Researcher: A proline stands out in this site, amid serines, aspartates and leucines. The target is the EIIB type-1 domain of the PTS system N-acetylmuramic acid-specific EIIBC component from Shigella dysenteriae serotype 1, and the binder is an antibody Fv.

Target: MAKEISSELLNTILTRVGGPGNIASCGNCMTRLRLGVHDSSLVDPNIKTLEGVKGVILTSDQVQVVFGPGKAHRATKAMSELLGEAPVQ

Starting design: VH: QVQLVQSGAEVKKPGSSVKVSCKASGYTLSDYYTEWVRQAPGQGLEWMGIINIFFEYIDYNQRFKGRVTITADESTSTAYMELSSLRSEDTAVYYCARLFTSDGIFLDLWGQGTLVTVSS VL: DIVMTQTPLSLSVTPGQPASISCRSSQSLVFSDGKTFLHWYLQKPGQSPQLLIYEVSNRASGVPDRFSGSGSGTDFTLKISRVEAEDVGVYYCMQIRQKPRTFGQGTKLEIK

Structure prediction before any mutation:
């Protein structure tokens, strides 16, 4: 059962990943929103405390926000619309 | 009380290593990045590197790559900086600092500094 | 690396008088949505650096309003409207726009 991902949650995530200018790409896998980032050190570890976020993984060039099955695709689509970008697979 | 407390001053010989500790109190270490900065006597500030243990994220100033190792231990709430193959120009006060990333991005909390003297 | 250049390197001020410190960066410190990652620190004698101003113009908690910051892009200024004895120390600008983080050379403020 998937719940709607609010725009407030997505905007909070966007702020905590360093803002729109830190985002290089936006895509997903089955359970995760995948955001390419220019500077990983701008990503606030406290994303992990947001309601609906089941986990956060950071690499040298990507932050992955775990929403679980069914939500990741909708989160990616909504985030892409906020950023004015097409999702990246 | 939110604070960073560092280990005491050290005197080292050239070619040896030093490991400086930085204990965080009043907050969860994994919730923030911890950065290291040094200051040679009478000189400015030089950034050394950054760590966050939740993300397993570590990065170094290229100038120190190969000689510096930054680690942290969540269970003791302590970050560490180890500098190897010490030279006289490594004589400096070494600081740890916390990177605040919530509603701005800046170093908001600094340790008291650890003097490392490298002399023969 | 982004080079940060401060002027002057030394400043002697009569108590109650204003002071102004310039910081210039070798490249723009502007990030997304207009945020500018330029900060000012004060290192009082025998102490570690302490945050004064973050992101150009925001005063850190507990910093008196006689401190103000301004600037844009690559050119930044810290002003002290009325210097007090407790303001002595070395002032540093710092960029956190990218790694490595870099600092200006410092400006030593003394009381005449």
């Amino acid at each position: 059962m998937a719940k709607e991902i609010s725009s407030e949650l997505l905007n909070t995530i966007l702020t905590r990943v360093g803002g729109p200018g830190n985002i290089a790409s936006c895509g997903n896998c089955m359970t995760r929103l995948r955001l390419g980032v220019h500077d990983s050190s701008l990503v606030d570890p406290n994303i992990k405390t947001l309601e609906g976020v089941k986990g956060v993984i950071l690499t040298s060039d990507q932050v992955q926000v775990v929403f679980g099955p069914g939500k990741a695709h909708r989160a990616t689509k909504a985030m892409s619309e906020l950023l004015g970008e097409a999702p990246v697979q | 009380q939110v604070q960073l407390v560092q280990s005491g001053a050290e005197v080292k010989k050239p070619g040896s290593s030093v490991k400086v500790s930085c204990k965080a109190s009043g907050y969860t270490l994994s919730d923030y990045y911890t950065e290291w900065v040094r200051q040679a006597p009478g000189q400015g500030l030089e950034w050394m590197g950054i760590i966050n243990i939740f993300f397993e994220y570590i990065d170094y100033n290229q100038r120190f790559k190969g000689r510096v190792t930054i680690t942290a231990d969540e269970s003791t709430s302590t970050a560490y900086m180890e500098l190897s193959s010490l030279r006289s120009e490594d004589t400096a006060v070494y600081y740890c600092a916390r990177l605040f990333t919530s509603d701005g991005i800046f170093l908001d909390l600094w340790g008291q500094g650890t003097l490392v003297t490298v002399s023969s | 690396d982004i080079v940060m250049t401060q002027t002057p390197l030394s400043l002697s001020v009569t108590p109650g008088q204003p002071a102004s410190i310039s910081c210039r960066s070798s490249q723009s410190l502007v990030f997304s949505d207009g945020k500018t990652f330029l900060h000012w620190y004060l290192q009082k004698p025998g102490q570690s650096p302490q945050l004064l101003i973050y992101e150009v113009s925001n005063r850190a908690s507990g910093v008196p309003d006689r401190f103000s910051g301004s600037g844009s892009g690559t050119d930044f200024t810290l002003k002290i409207s009325r210097v007090e004895a407790e303001d002595v120390g070395v002032y540093y600008c710092m960029q956190i726009r990218q790694k490595p983080r870099t600092f200006g050379q410092g400006t030593k403020l003394e009381i005449k």

Modeller: Every structure and outcome here is computed from modelled complexes, not measured. H: and L: mark heavy- and light-chain residues, numbered sequentially along each chain; target residues have no prefix. The proline, Pro45, initially lies against H:Tyr33 and H:Phe55. Each round mutates the parent sequence, the best design so far.

Researcher: H:Ser30 grazes Pro45 and Lys48, and H:Phe55 covers Val43, Asp44, Pro45, Val56 and Leu58. H:Tyr57 meets Ser40, Ser41 and Leu58, while H:Thr101 hydrogen-bonds to Asp44. Assume H:Ser30Tyr/H:Phe55Tyr/H:Tyr57His/H:Thr101Arg is introduced. Is binding predicted to drop?

Modeller: No, it's predicted to stay about level, and the parent sequence stands. The binder shifts: H:Tyr55 meets Leu58 and Thr59, H:His57 meets Ser60, and H:Tyr30 has no lasting partner. H:Arg101 takes over H:Tyr33's hydrogen bonds to the Ser40 and Val43 backbone, perhaps offsetting the losses.

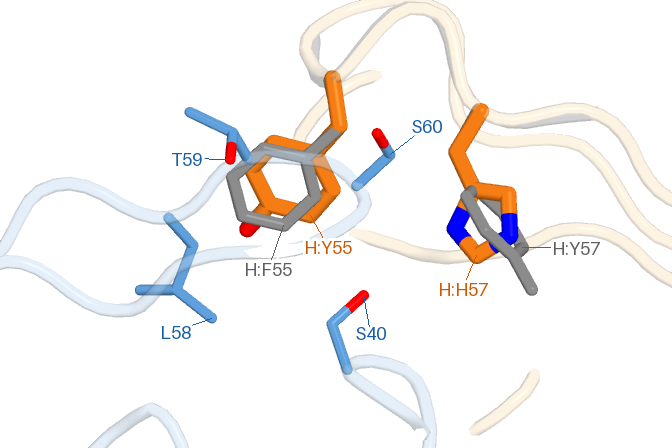
H:Phe55Tyr/H:Tyr57His near Ser40, Leu58, Thr59 and Ser60, with the old binder overlaid on the new pose, old side chains gray, new ones orange and target residues blue. These views use one predicted model apiece and draw its polar contacts as dashes; the text goes by what most predictions agree on, which may be fewer bonds.

Researcher: Besides making those backbone bonds, H:Tyr33 rests on Ser41 and Pro45. L:Asp33 brushes Pro20. Does H:Tyr33Thr/L:Asp33Tyr favour binding or disfavour it?

Modeller: The prediction strongly disfavours it. No reliable complex emerges. Threonine is probably too short to replace tyrosine's ring and hydroxyl, though either mutation could be responsible.

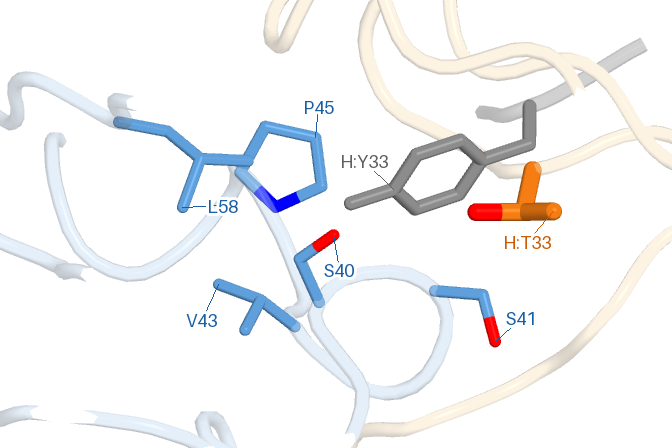
H:Tyr33Thr beside Ser40, Ser41, Val43 and Pro45.

Researcher: H:Asp31 forms a salt bridge with Lys48, which H:Ser30 only skims. Should H:Ser30Gln/H:Asp31Gln be considered a gain-of-binding variant?

Modeller: No, it loses predicted binding. Its placement is uncertain. Neutral glutamine cannot keep the salt bridge, but the larger side chain at H:30 may also matter.

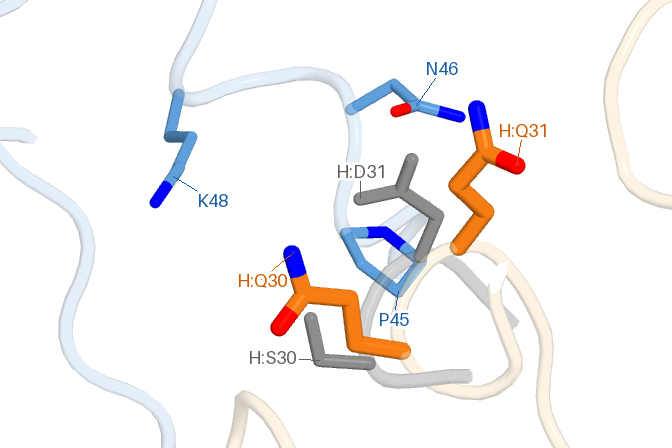
H:Ser30Gln/H:Asp31Gln with Pro45, Asn46 and Lys48.

Researcher: H:Asp31 pairs with Lys48, and L:Arg101 hydrogen-bonds to Ser41. Suppose H:Asp31Val/L:Arg101Leu is present. Would this be a poorer binder?

Modeller: Yes, a far poorer one is predicted, with no dependable docking. Both replacements are hydrocarbon side chains, so losing polar pairing is a plausible cause.

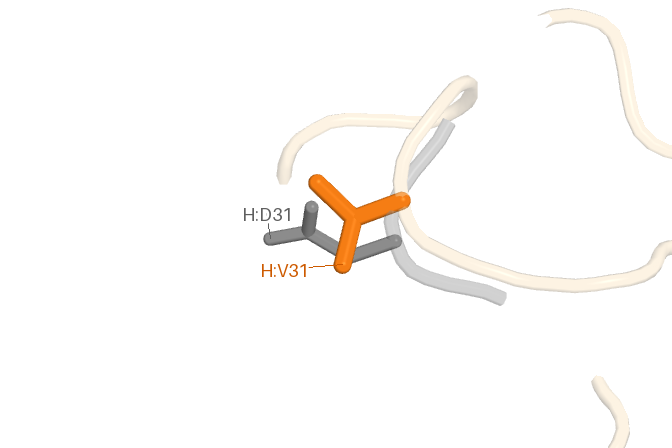
H:Asp31Val, with the old binder overlaid on the new pose.

Researcher: H:Phe55 covers the patch around Val43 and Leu58, while L:Ser32 bonds to the Gly21 backbone. Would H:Phe55Val/L:Ser32Tyr bind less well than the parent sequence?

Modeller: No, it is predicted to bind better and becomes the parent sequence. H:Val55 keeps Pro45 and Leu58, and L:Tyr32 reaches His38. H:Asp31 trades its salt bridge for a hydrogen bond to Asn46, while H:Phe54 gains Pro45 and a backbone bond to Lys48. These additions may outweigh valine's smaller footprint.

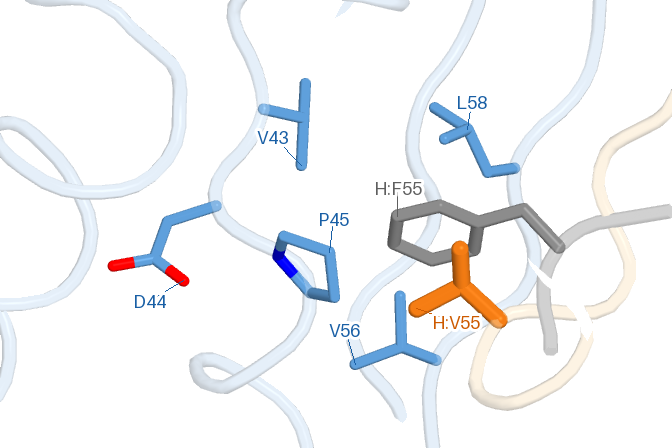
H:Phe55Val against Val43, Pro45, Val56 and Leu58.

Researcher: H:Val55 now touches Pro45 and Leu58, and H:Ser102 has no stable contact. With H:Val55Phe/H:Ser102Thr, is binding predicted to drop?

Modeller: No, it's predicted to hold roughly level, so neither mutation is kept. Phenylalanine regains its broad patch, H:Thr102 bonds to Asp44, and the Lys48 salt bridge returns. Losing the Asn46 bond and neighbouring contacts with Pro45 may cancel those gains.

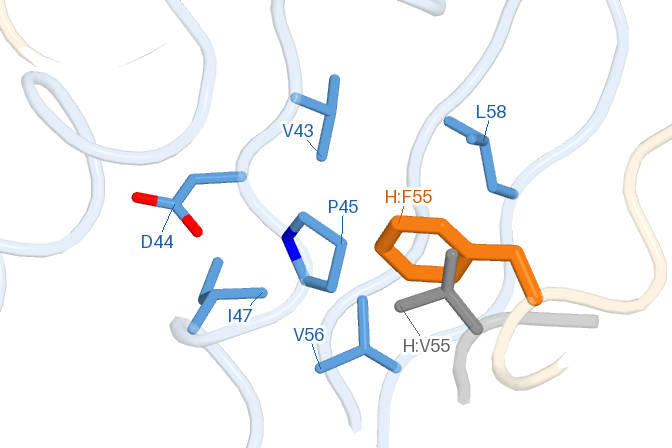
H:Val55Phe among Val43, Asp44, Pro45, Val56 and Leu58.

Researcher: H:Tyr57 lies against Ser40, Leu58 and Thr59, and L:Tyr32 against His38. Does H:Tyr57Gly/L:Tyr32Leu favour binding or disfavour it?

Modeller: It heavily disfavours predicted binding. The new contacts are unresolved, but removing both rings probably costs packing surface, and glycine may loosen its loop.

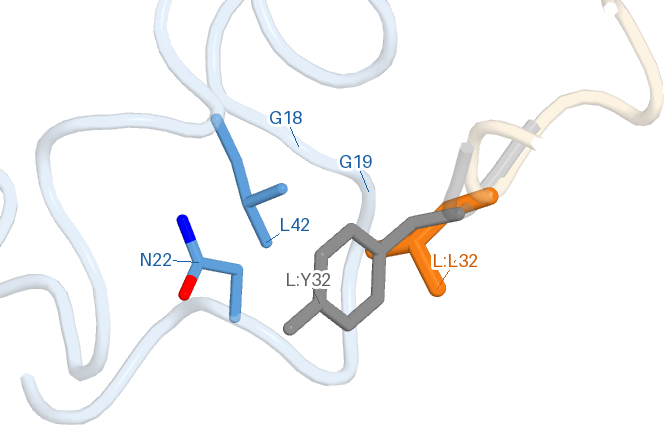
L:Tyr32Leu near Gly18, Gly19, Asn22 and Leu42, with the old binder overlaid on the new pose.

Researcher: L:Phe31 contacts Asn22, His38, Asp39 and Leu42. L:Tyr32 shares His38, H:Val55 meets Pro45 and Leu58, and H:Asp103 holds nothing consistently. Is H:Val55Phe/H:Asp103Gly/L:Phe31Tyr/L:Tyr32Ser a gain-of-binding variant?

Modeller: No, computed binding falls. Yet L:Tyr31 hydrogen-bonds to Asn22, L:Ser32 bonds to the Gly21 backbone, and H:Phe55 recovers its patch. His38 packing and some H:Phe54 contacts disappear, but the contacts alone don't clearly explain the decline.

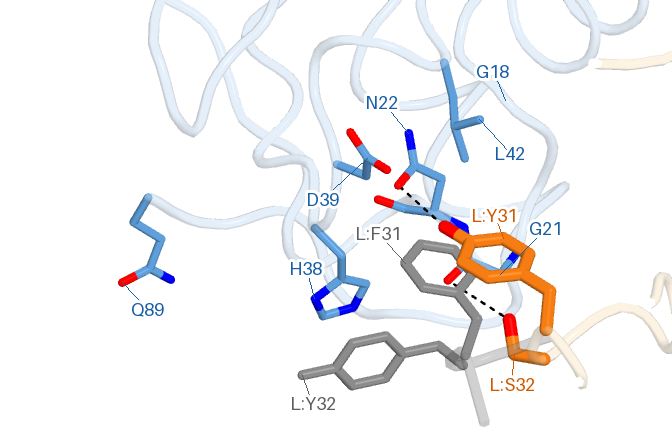
L:Phe31Tyr/L:Tyr32Ser around Gly21, Asn22, His38 and Leu42.

Researcher: H:Ile50 and H:Thr101 both graze Ser41, H:Val55 sits on Pro45 and Leu58, and L:Tyr32 on His38. Would H:Ile50Asp/H:Val55His/H:Thr101Gln/L:Tyr32Trp make a poorer binder?

Modeller: Yes, much poorer in the prediction, without a trustworthy arrangement. Burying a charge at H:50 or crowding the interface could contribute; the mutations cannot be separated.

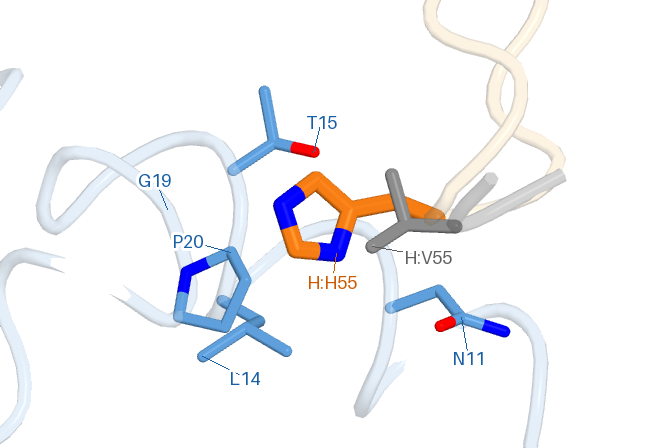
H:Val55His near Leu14, Thr15 and Pro20, with the old binder overlaid on the new pose.

Researcher: H:Asp103 lacks a regular partner, while L:Tyr32 has His38. Would H:Asp103Gly/L:Tyr32Ser alone bind less well than the parent sequence?

Modeller: Yes, it is expected to bind far less well, and its position is unclear. Lost His38 packing or a floppier heavy-chain loop may be why. The same pair fares less badly alongside H:Val55Phe/L:Phe31Tyr, suggesting partial compensation.

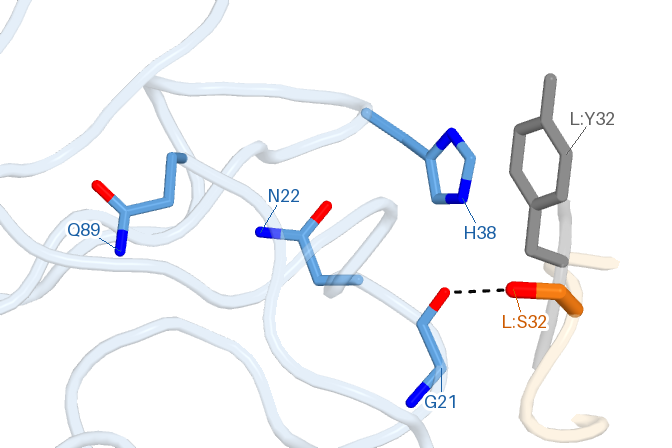
L:Tyr32Ser with Gly21, Asn22, His38 and Gln89.

Researcher: H:Asp31 bonds to Asn46, H:Asn52 touches Pro45, and H:Tyr57 covers Ser40, Leu58 and Thr59. L:Phe31 spans Asn22, His38, Asp39 and Leu42. Assume H:Asp31Gln/H:Asn52Phe/H:Tyr57Gly/L:Phe31Val is introduced. Is binding predicted to drop?

Modeller: Yes, it's predicted to drop sharply, leaving no credible complex. Lost aromatic packing is one possible cause. Both variants containing H:Tyr57Gly fare very badly, although neither isolates it.

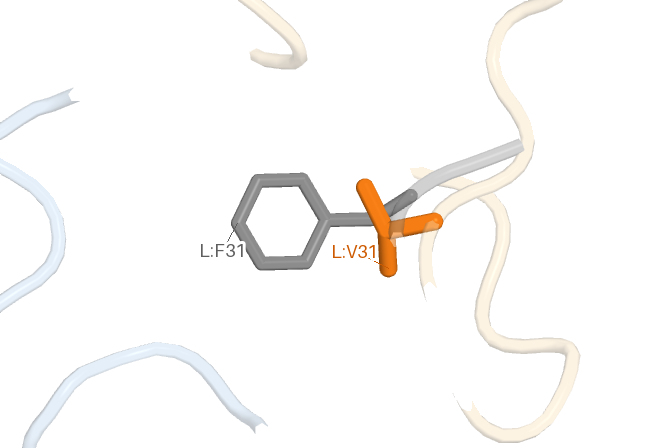
L:Phe31Val, with the old binder overlaid on the new pose.

Researcher: H:Phe54 leans on Pro45, Lys48 and Thr49, and H:Ile105 on Ser41 and Leu42. Does H:Phe54Trp/H:Ile105Thr favour binding or disfavour it?

Modeller: It disfavours modelled binding. Tryptophan keeps Lys48 and Thr49 but leaves Pro45, threonine keeps only Leu42, and H:Asp31 loses its Asn46 bond. The larger ring may fit less snugly, while threonine offers less nonpolar surface.

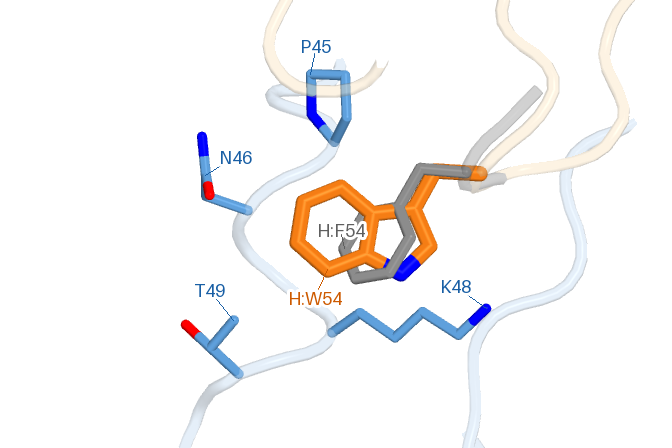
H:Phe54Trp beside Pro45, Asn46, Lys48 and Thr49.

Researcher: H:Leu99 just reaches Ser41, and H:Val55 contacts Pro45 and Leu58. Neither H:Ser102 nor L:Gln98 engages the target steadily. Should H:Val55Phe/H:Leu99Arg/H:Ser102Thr/L:Gln98Arg be considered a gain-of-binding variant?

Modeller: Yes, it gains predicted binding and becomes the parent sequence. H:Arg99 hydrogen-bonds to the Ser41 backbone, H:Phe55 refills its patch, and H:Thr102 brushes Thr15 and Asp44. Since H:Val55Phe/H:Ser102Thr alone is neutral, the arginines seem to make the difference. H:Arg99, a long hydrogen-bond donor, is the likelier contributor because L:Arg98 finds no stable partner.

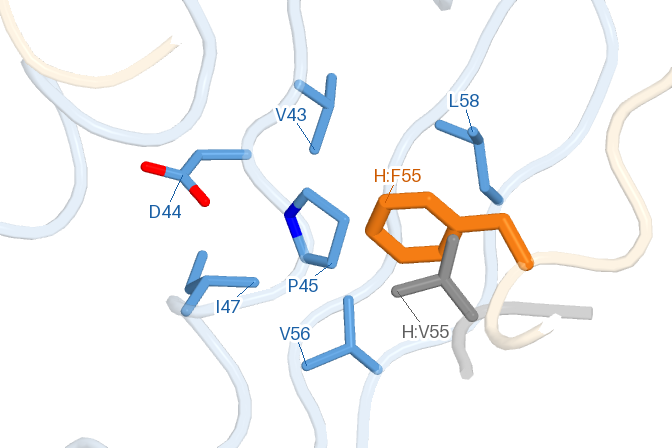
H:Val55Phe facing Val43, Asp44, Pro45, Val56 and Leu58.

Researcher: L:Phe31 now touches Gly21, Asn22, His38 and Leu42, and L:Tyr32 touches Gly21 and His38. Suppose L:Phe31Arg/L:Tyr32Ser is present. Would the binder become poorer?

Modeller: No, a better one is predicted, and both mutations enter the parent sequence. L:Arg31 bonds to the Gly18 backbone while lying along Gly21 and Asn22. L:Ser32 skims Gly21, Pro87 and Gln89, and H:Tyr33 adds packing against Val43. Glycines leave their backbone accessible, which may suit arginine better than a nonpolar ring.

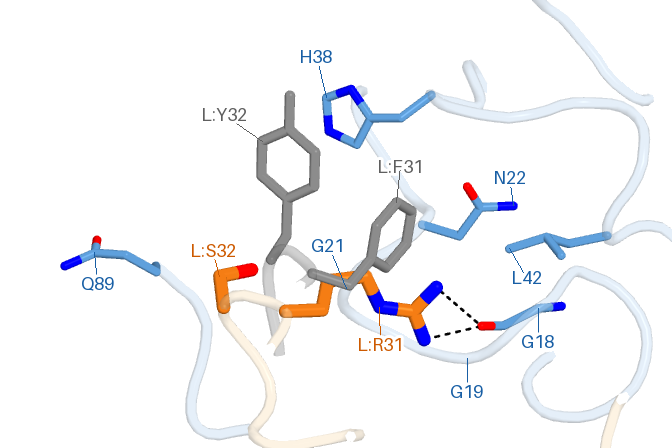
L:Phe31Arg/L:Tyr32Ser near Gly18, Gly21, Asn22 and His38.

Researcher: H:Arg99 and L:Arg31 bond to the backbone at Ser41 and Gly18, respectively. Would H:Arg99Leu/L:Arg31Gly bind less well than the parent sequence?

Modeller: Yes, far less well by prediction, with no settled geometry. Neither new side chain can donate a hydrogen bond, suggesting that one or both backbone anchors matter.

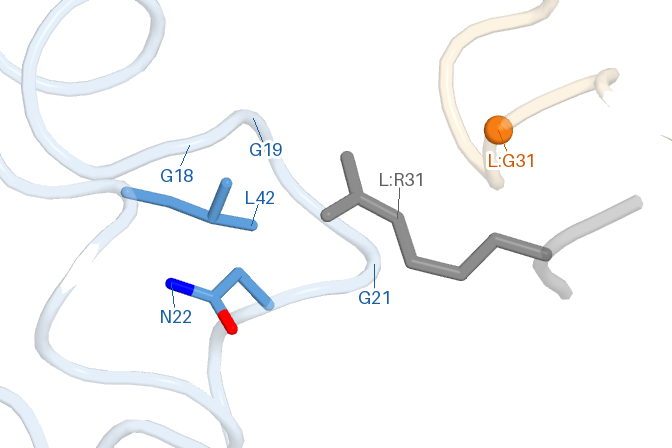
L:Arg31Gly with Gly18, Gly19, Gly21, Asn22 and Leu42.

Researcher: H:Asn52 makes glancing contact with Pro45, as L:Ser32 does with Gly21, Pro87 and Gln89. With H:Asn52Met/L:Ser32His, is binding predicted to drop?

Modeller: Yes, a large drop is predicted. No contacts can be assigned reliably, so the cause is unclear. Lightly contacting residues may still shape a loop or leave little room for substitutes.

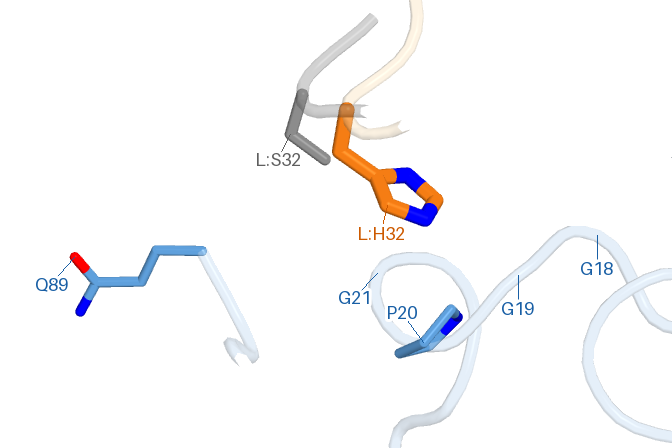
L:Ser32His near Pro20, Gly21 and Gln89, with the old binder overlaid on the new pose.

Researcher: H:Asp31 now bridges to Lys48 and bonds through its backbone to Asn46. H:Thr102 grazes Asp44. Does H:Asp31Gln/H:Thr102Ser favour binding or disfavour it?

Modeller: Neither, it seems from the prediction, so the parent sequence stays. Glutamine keeps the backbone bond but loses the salt bridge, H:Tyr33 leaves Pro45, and H:Ser102 hydrogen-bonds to Asp44. The bridge appears dispensable here, or the new bond compensates.

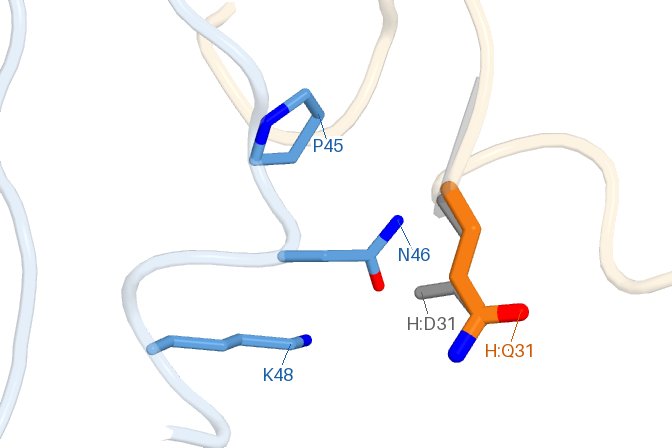
H:Asp31Gln beside Pro45, Asn46 and Lys48.

Researcher: H:Arg99 holds Ser41, and L:Arg31 holds Gly18, Gly21 and Asn22. H:Thr102 brushes Asp44, and H:Asp103 brushes Thr15. Is H:Arg99Gly/H:Thr102Ser/H:Asp103Gly/L:Arg31Leu a gain-of-binding variant?

Modeller: No, it loses predicted binding. H:Gly99 has no lasting contact, L:Leu31 keeps only Gly21, and H:Ser102 and H:Gly103 touch the target lightly. The Lys48 bridge and H:Ile105's packing against Leu42 also go. Losing the arginines' backbone bonds is again a likely contributor.

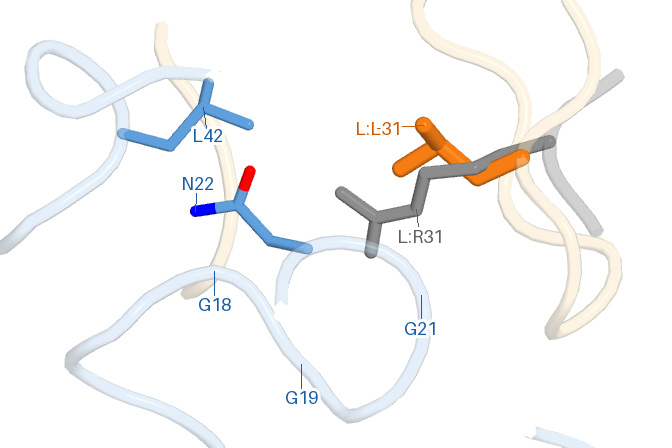
L:Arg31Leu near Gly18, Gly21, Asn22 and Leu42.

Researcher: Which design is best overall?

Modeller: The one carrying H:Leu99Arg/H:Ser102Thr/L:Phe31Arg/L:Gln98Arg. It is predicted to bind far better than the start, with moderate confidence in its interface.

Final design: VH: QVQLVQSGAEVKKPGSSVKVSCKASGYTLSDYYTEWVRQAPGQGLEWMGIINIFFEYIDYNQRFKGRVTITADESTSTAYMELSSLRSEDTAVYYCARRFTTDGIFLDLWGQGTLVTVSS VL: DIVMTQTPLSLSVTPGQPASISCRSSQSLVRSDGKTFLHWYLQKPGQSPQLLIYEVSNRASGVPDRFSGSGSGTDFTLKISRVEAEDVGVYYCMQIRRKPRTFGQGTKLEIK

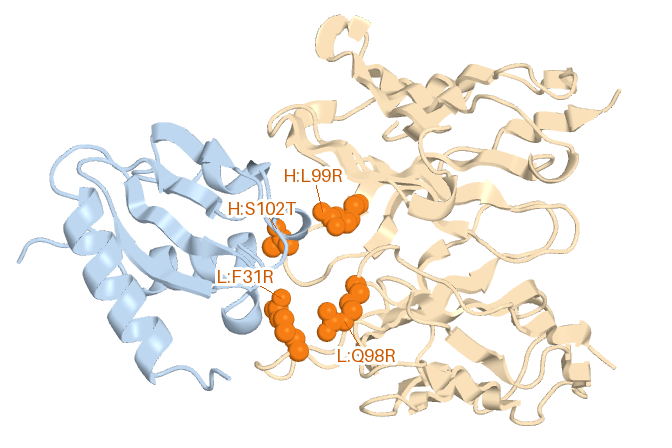
The whole final complex, target pale blue and binder pale orange, with side chains that differ from the start as orange spheres.

Researcher: What does this target want from a binder?

Modeller: The predictions favour aromatic packing around Pro45 and Ser41, supplied by H:Tyr33, H:Phe54, H:Phe55 and H:Tyr57, although valine can serve at H:55 in some company. They also favour long hydrogen-bond donors that reach exposed backbone: H:Arg99 at Ser41, L:Arg31 at Gly18 and H:Tyr33 at Val43. The best model keeps nonpolar H:Ile105 against Leu42 and positive L:Lys99 and L:Arg101 against Asp39, while the Lys48 salt bridge looks negotiable.

They argue against shrinking H:Tyr33 or H:Tyr57, replacing the contacting arginines with leucine or glycine, and enlarging H:Asn52 or H:Phe54. Every variant with glycine at H:103 also loses predicted binding. These warnings come from combined mutations, so each remains an inference about the individual position.